Fitting an antibody to a DUF2442 domain-containing protein

How does an antibody grip a surface where acidic side chains, arginines and an exposed tryptophan lie close together? Each charge needs a partner to replace the water it loses, while the aromatic ring needs nonpolar cover. That was the problem posed by this site on a DUF2442 domain-containing protein from Alphaproteobacteria.

The target sequence was: MQAYRIESVHAISGTLTLVVKWRDGVEDVVDMTPVIQRSAPLRHLENHDLFSEVEVIDWGCAVGWRGDLGYGADTLHEQIRQQNMKAAG

The starting antibody Fv was: VH: QVQLVQSGAEVKKPGSSVKVSCKASGGTSSRYVISWVRQAPGQGLEWMGGIVVKYGVTNYAQKFQGRVTITADESTSTAYMELSSLRSEDTAVYYCARSESPRRPFEFWGQGTLVTVSS VL: DIVMTQSPDSLAVSLGERATINCKSSQSVLNSNTQKDYLAWYQQKPGQPPKLLIYWASNRASGVPDRFSGSGSGTDFTLTISSLQAEDVAVYYCQQSYSKTITFGQGTKVEIK

In silico complex, binder last:
Amino acid sequence: MQAYRIESVHAISGTLTLVVKWRDGVEDVVDMTPVIQRSAPLRHLENHDLFSEVEVIDWGCAVGWRGDLGYGADTLHEQIRQQNMKAAG
Amino acid sequence: QVQLVQSGAEVKKPGSSVKVSCKASGGTSSRYVISWVRQAPGQGLEWMGGIVVKYGVTNYAQKFQGRVTITADESTSTAYMELSSLRSEDTAVYYCARSESPRRPFEFWGQGTLVTVSS
Amino acid sequence: DIVMTQSPDSLAVSLGERATINCKSSQSVLNSNTQKDYLAWYQQKPGQPPKLLIYWASNRASGVPDRFSGSGSGTDFTLTISSLQAEDVAVYYCQQSYSKTITFGQGTKVEIK
């Protein structure tokens, strides 16, 4: 069962970084570069124009690109948690 | 090729419920949406709701909220739509349709299931 | 809900002539991130399920003849059949999938004059 739902998402222009607003109102920033580089299905998203087309899909359960690429909200939330822990210390 | 096969026609009495099945075969994606769209005789298309099969998450048109339940069984690749408290105006052909996500078009359609509600 | 309004309700066109169907949404269906209008067109022949013709306002679905074209953006959309053929007699529906609640136009019946 998906625990997290996304209200909105956009890419920071010229980067592989997402700004994610959750339905509870919290906003998070996540660097997608490591995910994109290590995942063959996602690697073409290194193209910033394509990456910027990100949208909320599956009624808040994922973000996606051109309908064919999806990245789950719970997975994204875990990545944000990991990145925040790394930055703290 | 993706194919959607629906259960057969049903005749129901007012006040009862109907459950229509939609079995998907073919295709390469494990992530897709099954929606239910009905069409009363001589009328247009009306979206009832849908389910993201991978996540089990549903969304319903407000008109049907509280009367419709959409479920899916991944192990059999089958989605179900149950409509309760049937009335004569629920007489329609009920279609299932598949899209890759909620905002993508309905690329594949089932053959339709006629549900007739009469006393 | 986004209301989709088609015009005309019915249309009689001679074989080989152009058929034009309009669809207007009560709100924009353009996504600013993707620059795509979440607007599709379907054809439905008697006794058959609908068939996808056009998605994202102007993209033809696989196997759809190129006499079918879509245009428009935002709130105003057009389906054009450049040279009507006998097999094109059908009801045509526009549909938005921009909002969580999917809605269809009321349909336009196309007949041979």

Every structure and change in binding here was predicted, and none was measured. The prefixes H: and L: mark the antibody's heavy and light chains, each numbered sequentially, and unprefixed residues belong to the target. The starting design served as the initial lead.

The first variant carried L:T34N in CDR-L1, where the threonine rested against Glu53 and Glu55. The modelled interface was essentially unchanged, and the threonine stayed. Asparagine kept only the contact with Glu53, which was apparently enough.

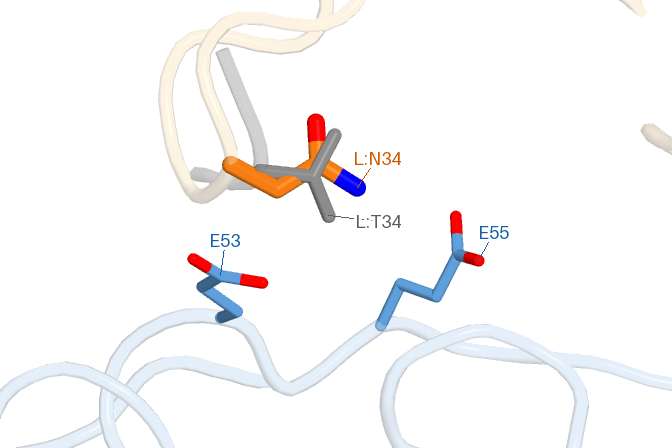
L:T34N is shown near Glu53 and Glu55, with the old side chain gray, the new one orange and target residues blue. Each close-up shows one of several predicted models, with close polar atoms joined by dashes; some don't hold up in repeat predictions, and the text doesn't count them.

Next, H:Y55F was paired with L:T34S. The CDR-H2 tyrosine had touched Gln2, Asp58 and Cys61, and the threonine the two glutamates. The modelled interface deteriorated sharply, and no reliable pose emerged. Losing either the tyrosine's hydroxyl or the threonine's methyl could have been responsible.

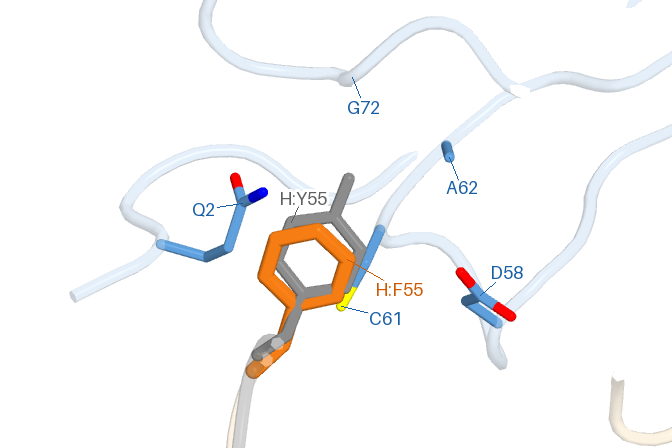
H:Y55F is shown among Gln2, Asp58, Cys61 and Ala62.

H:I51T and H:N59M changed two CDR-H2 neighbours of Trp59, which the isoleucine grazed and the asparagine lay against. Together they made the modelled interface deteriorate. Methionine still met the ring, but H:Arg31 and L:Asn33 lost their hydrogen bonds to the target backbone, a cost that new contacts elsewhere seemingly failed to repay.

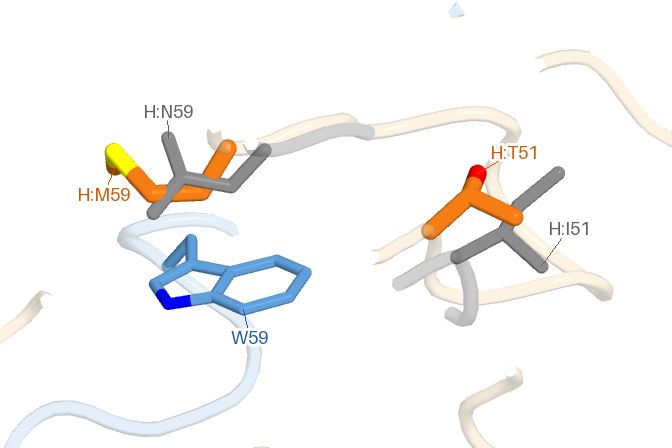
H:N59M and H:I51T are shown with Trp59.

In the same loop, H:V52H replaced a valine touching Asp58 and Trp59, and H:T58I a threonine that scarcely reached Trp59. The modelled interface deteriorated. With no dependable pose, crowding by the larger histidine was only a possibility.

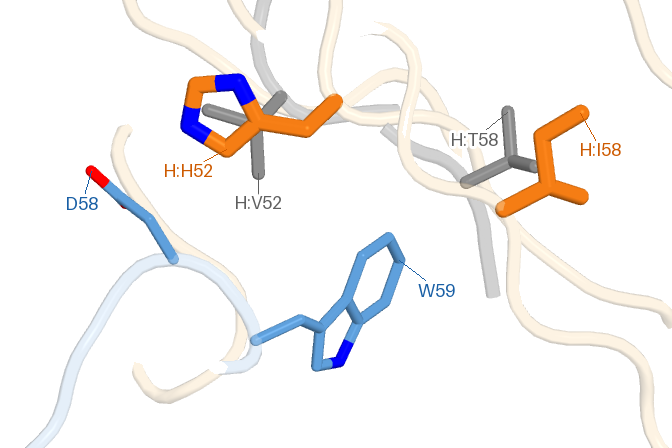
H:V52H and H:T58I are shown with Asp58 and Trp59.

L:T34S was then tried alone, removing a methyl beside Glu53 and Glu55. Deterioration of the modelled interface followed. Serine held no steady contact, and neighbouring L:Asn33 lost its bond to Val9. Threonine and asparagine probably had a reach that serine lacked. Since the earlier pairing had fared worse still, H:Y55F had likely added harm of its own.

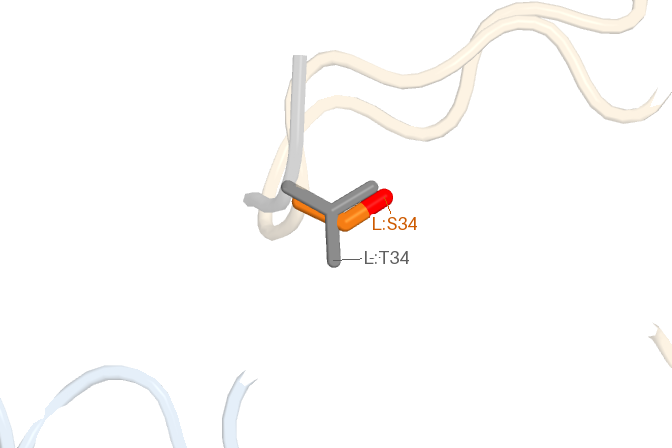
L:T34S is shown with the old binder laid onto the new pose.

H:G50F put an aromatic ring on a CDR-H2 glycine that just brushed Trp59. The modelled interface deteriorated severely, and the antibody could not be placed with confidence. There may simply have been no room for a ring there.

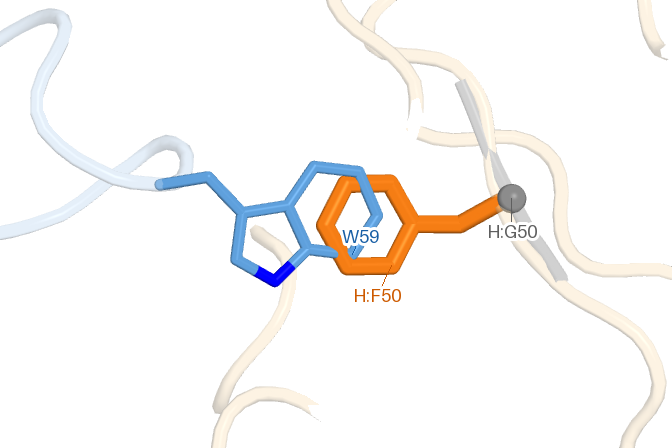
H:G50F is shown near Trp59, with the variant laid onto the earlier pose.

Another variant combined H:R31G with H:V57K. The CDR-H1 arginine had formed a salt bridge with Asp58 and a hydrogen bond to the Gly67 backbone, while the CDR-H2 valine lay against Cys61. The result was a large deterioration of the modelled interface, without a trustworthy pose. Depriving Asp58 of a partner and putting charge into a nonpolar contact were both plausible causes.

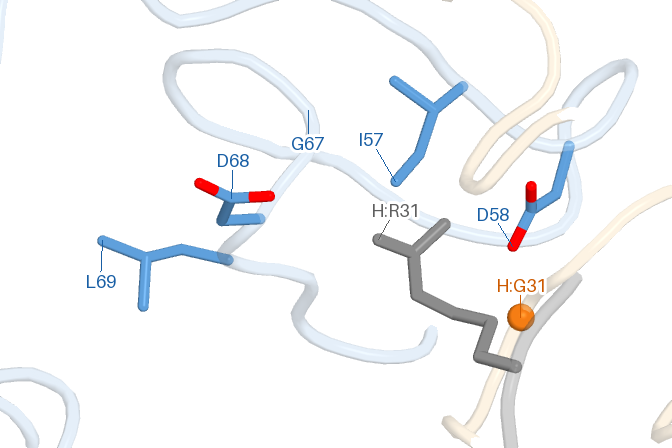
H:R31G is shown near Asp58 and Gly67, with the variant laid onto the earlier pose.

H:V52H returned, beside Asp58 and Trp59, in company with L:K100W. That CDR-L3 lysine had touched Trp59 and sat close to the similarly charged Arg23. Here the modelled interface deteriorated. Histidine hydrogen-bonded to Asp58, and the new tryptophan spread over Val56, Ile57 and Trp59, but H:Arg31 lost Gly67 and L:Thr34 lost Glu53. The added bulk may have bought local contacts at the expense of the wider fit.

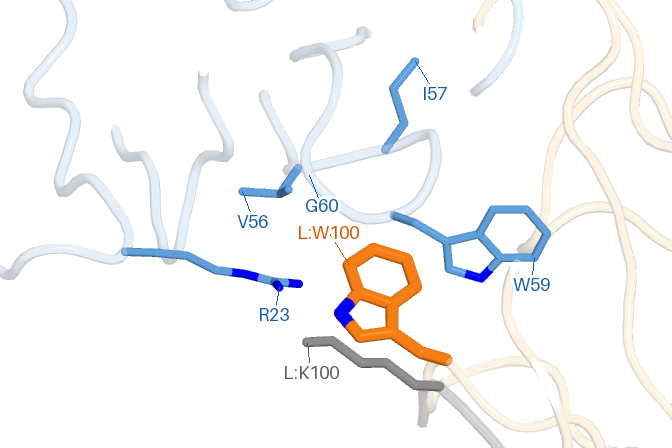
L:K100W is shown among Arg23, Val56, Ile57 and Trp59.

In CDR-H3, H:P102K replaced a proline seated against Asp58 and Trp59. The modelled interface deteriorated, leaving no convincing pose. Although lysine could in principle pair with aspartate, the compact, loop-stiffening proline probably suited this spot better.

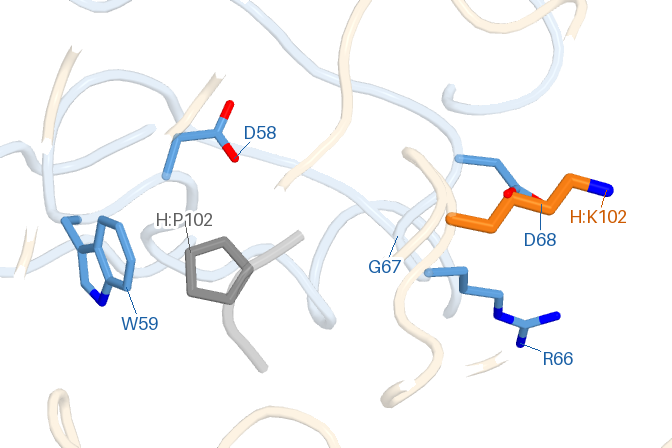
H:P102K is shown near Asp58 and Trp59, with the variant laid onto the earlier pose.

L:K100D reversed the charge of the lysine that lay on Trp59 near Arg23. The modelled interface improved, and this variant became the current lead. Aspartate formed a salt bridge with Arg23, stayed against Trp59 and added a backbone hydrogen bond with it. Replacing repulsion with attraction likely outweighed the losses, which were the H:Arg103 salt bridge to Glu55 and the contacts of H:Tyr55 with Asp58 and Cys61.

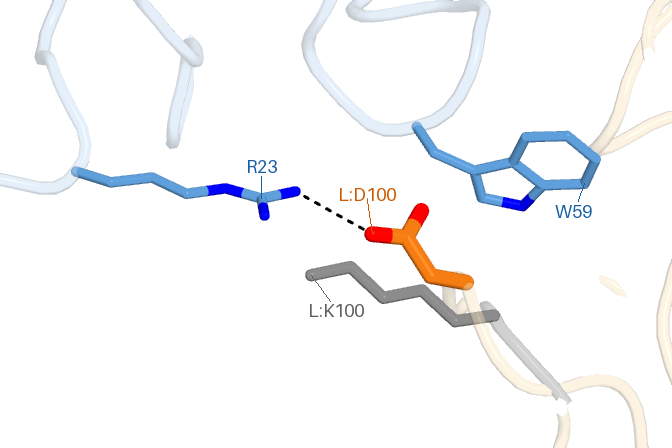
L:K100D is shown with Arg23 and Trp59.

On that background came H:V52Y and L:N33R. The valine had touched Asp58 and Trp59, while the CDR-L1 asparagine bonded to the backbone of Val9 and Val54 and leaned on Glu53. The modelled interface deteriorated greatly, and no pose was credible. Either larger side chain might have disrupted a close fit.

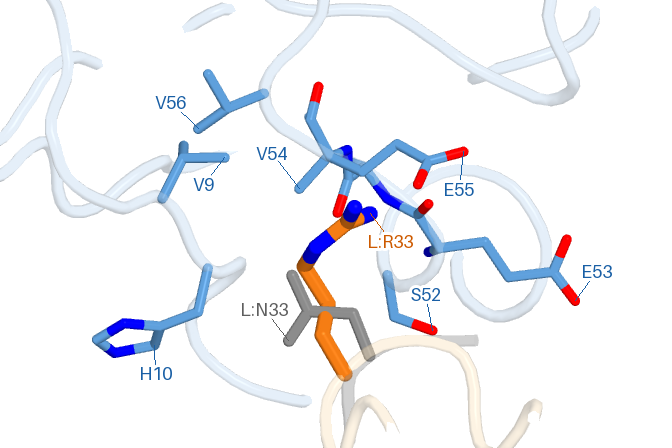
L:N33R is shown near Val9, Glu53 and Val54, with the variant laid onto the earlier pose.

H:R31S and H:R104S removed two arginines, the first paired with Asp58 and the second, in CDR-H3, skimming Glu55, Arg66 and Gly67. A steep deterioration of the modelled interface resulted, with no reliable pose. Shedding so much positive charge near acidic residues may have been costly, though neither mutation could be blamed individually.

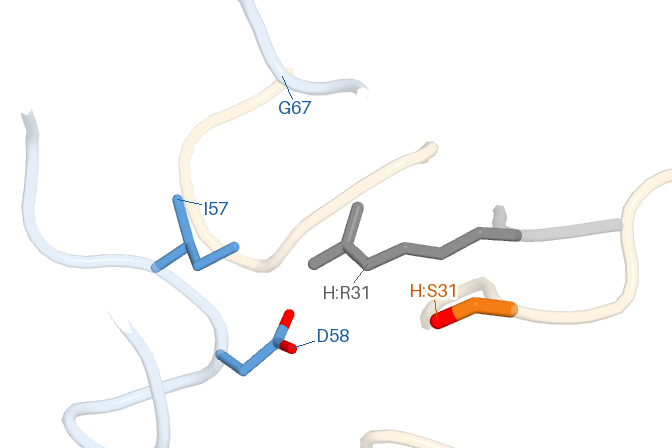
H:R31S is shown with Ile57, Asp58 and Gly67.

H:R31H and H:V52S altered both the arginine bridging to Asp58 and the valine against Asp58 and Trp59. With this pair the modelled interface improved, and both mutations joined L:K100D in the current lead. Histidine and serine each touched Asp58 and hydrogen-bonded to it, and H:Tyr55 settled against Gln2, Asp58 and Cys61, although L:Asp100 lost its salt bridge and backbone bond. Compact donors around the carboxylate offered a likely explanation, but the credit belonged to the pair.

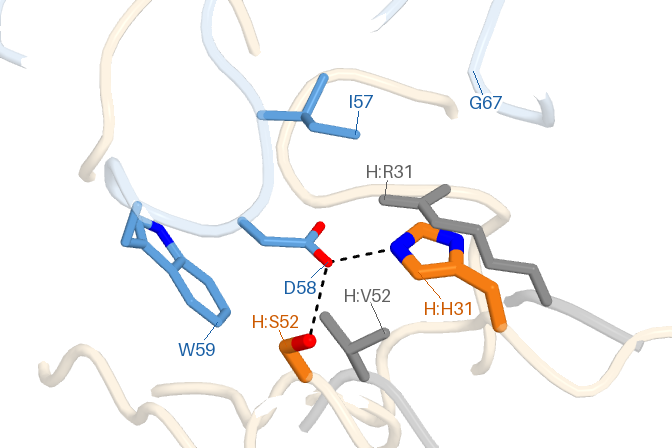
H:R31H and H:V52S are shown with Ile57, Asp58, Trp59 and Gly67.

H:S29F enlarged a CDR-H1 serine that had no lasting contact with the target. The modelled interface held about level, so the mutation was not kept. Phenylalanine found no steady partner either. L:Asp100 recovered its bonds while H:His31 let go of Asp58, changes that perhaps cancelled.

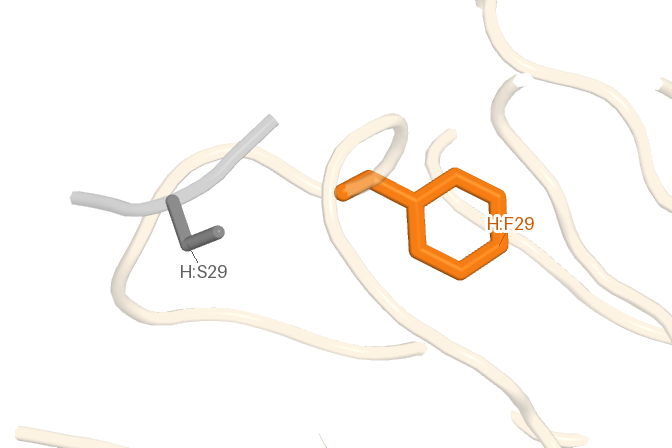
H:S29F is shown with the old binder laid onto the new pose.

H:V57A shortened a valine now touching Asp58 and Cys61, while L:N31W enlarged a CDR-L1 asparagine at the fringe of Glu55. The modelled interface deteriorated heavily. Alanine retained only Cys61, tryptophan made no stable contact, and H:Tyr55, L:Asn33 and L:Thr34 all lost interactions. Both loops appeared to have been unsettled.

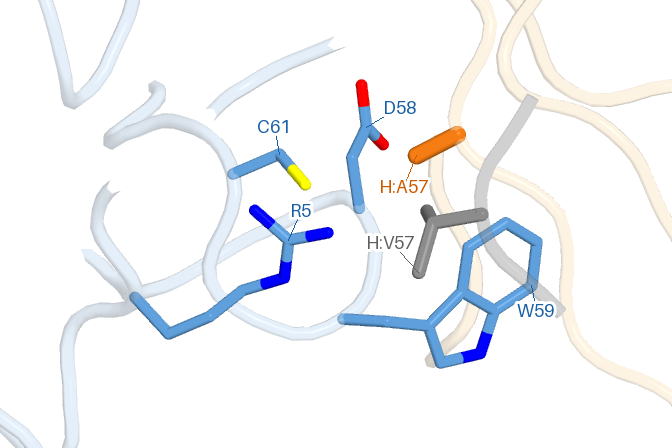
H:V57A is shown among Arg5, Asp58, Trp59 and Cys61.

L:N33L alone exchanged the amide that bonded to Val9 and Val54, beside Glu53, for a hydrocarbon of similar size. This brought a severe deterioration of the modelled interface. Leucine lay against His10 instead, and H:Arg104 ended up near the like-charged Arg66. Leucine's side chain cannot hydrogen-bond, so the result suggested that the asparagine had been an anchor.

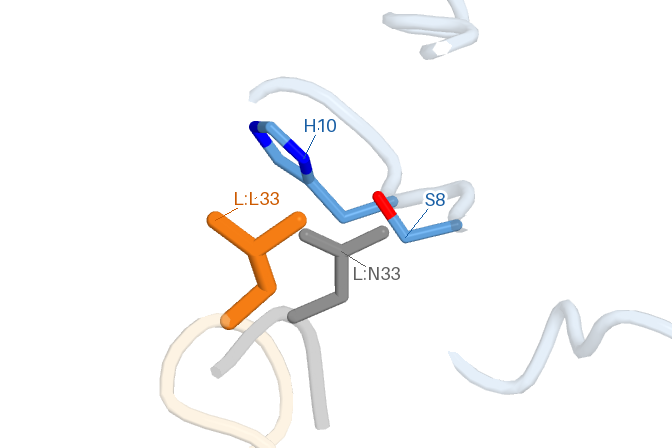
L:N33L is shown near Ser8 and His10, with the old binder laid onto the new pose.

H:G50Q and H:I51T changed adjacent residues that only glanced off Trp59. The modelled interface deteriorated sharply, yielding no dependable pose. This fitted the idea that H:Gly50 had little room to grow, though the threonine may have contributed.

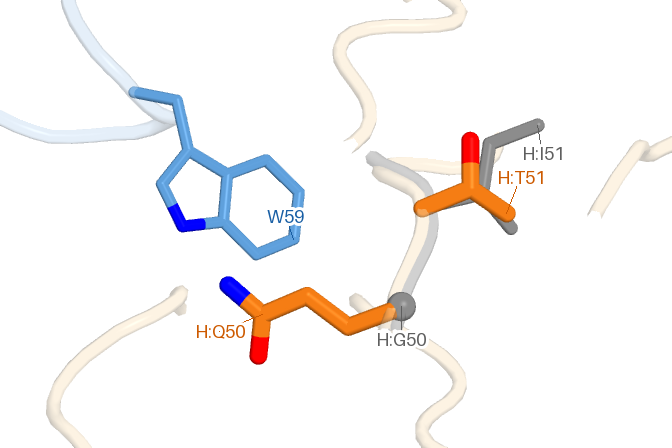
H:G50Q and H:I51T are shown near Trp59, with the variant laid onto the earlier pose.

H:K54R, at a CDR-H2 lysine without a steady contact, was combined with L:N33L, at the asparagine bonded to Val9 and Val54. The modelled interface deteriorated, though less than with leucine alone. The pose shifted, with arginine meeting Leu69, leucine grazing Ser8 and His10, and H:Tyr55 leaving its former partners. The arginine may have partly offset the missing anchor by supporting a different arrangement.

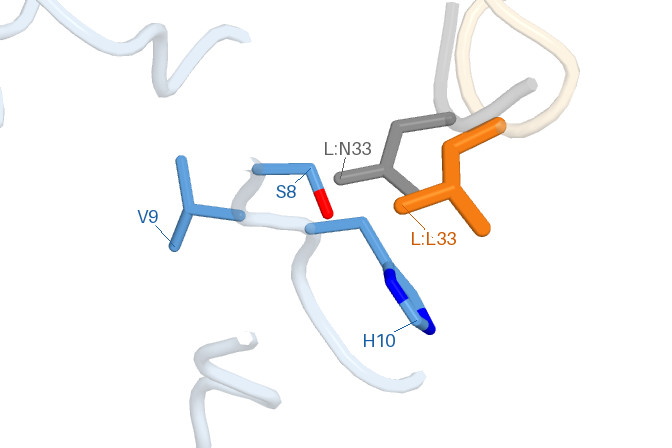
L:N33L is shown near Ser8, Val9 and His10, with the old binder laid onto the new pose.

The best design overall therefore carried H:R31H, H:V52S and L:K100D. Its modelled interface was greatly improved over the start, and was predicted with moderate confidence.

Its sequence was: VH: QVQLVQSGAEVKKPGSSVKVSCKASGGTSSHYVISWVRQAPGQGLEWMGGISVKYGVTNYAQKFQGRVTITADESTSTAYMELSSLRSEDTAVYYCARSESPRRPFEFWGQGTLVTVSS VL: DIVMTQSPDSLAVSLGERATINCKSSQSVLNSNTQKDYLAWYQQKPGQPPKLLIYWASNRASGVPDRFSGSGSGTDFTLTISSLQAEDVAVYYCQQSYSDTITFGQGTKVEIK

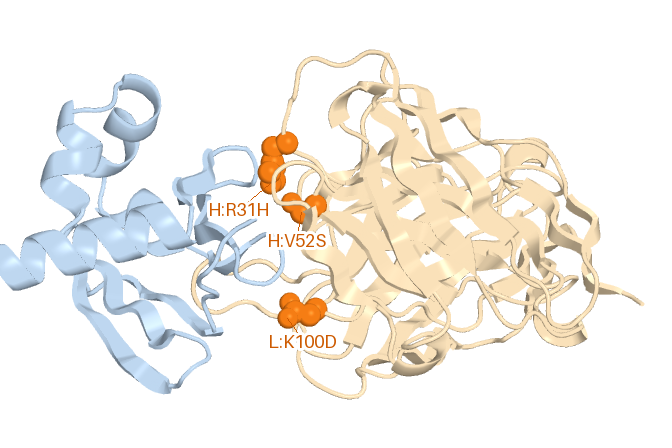
The final complex is shown with the target pale blue, the binder pale orange and the mutated side chains as orange spheres.

What, then, did this target want? The predictions favored an interface centred on Asp58 and Trp59, with compact hydrogen-bond donors, H:His31 and H:Ser52 together, meeting the carboxylate. H:Tyr55 and H:Val57 covered Asp58 and Cys61, while H:Pro102 and H:Asn59 lay against the tryptophan. Near Arg23, the acidic L:Asp100 was preferred to lysine, even though its salt bridge came and went. A second patch rested on the amide of L:Asn33 bonding to the target backbone, with threonine or asparagine next door against Glu53, and with L:Tyr38 and H:Arg104 partnering Glu55.

The predictions disfavored growth at H:Gly50, leucine for L:Asn33, serine for L:Thr34 and lysine for H:Pro102. Less certainly, because the mutations came in pairs, they also argued against rings in place of H:Ser52, tiny residues in place of H:His31, and changes to H:Tyr55 or H:Val57. Overall, they rewarded matching the target's charges and hydrogen-bonding groups over adding bulk.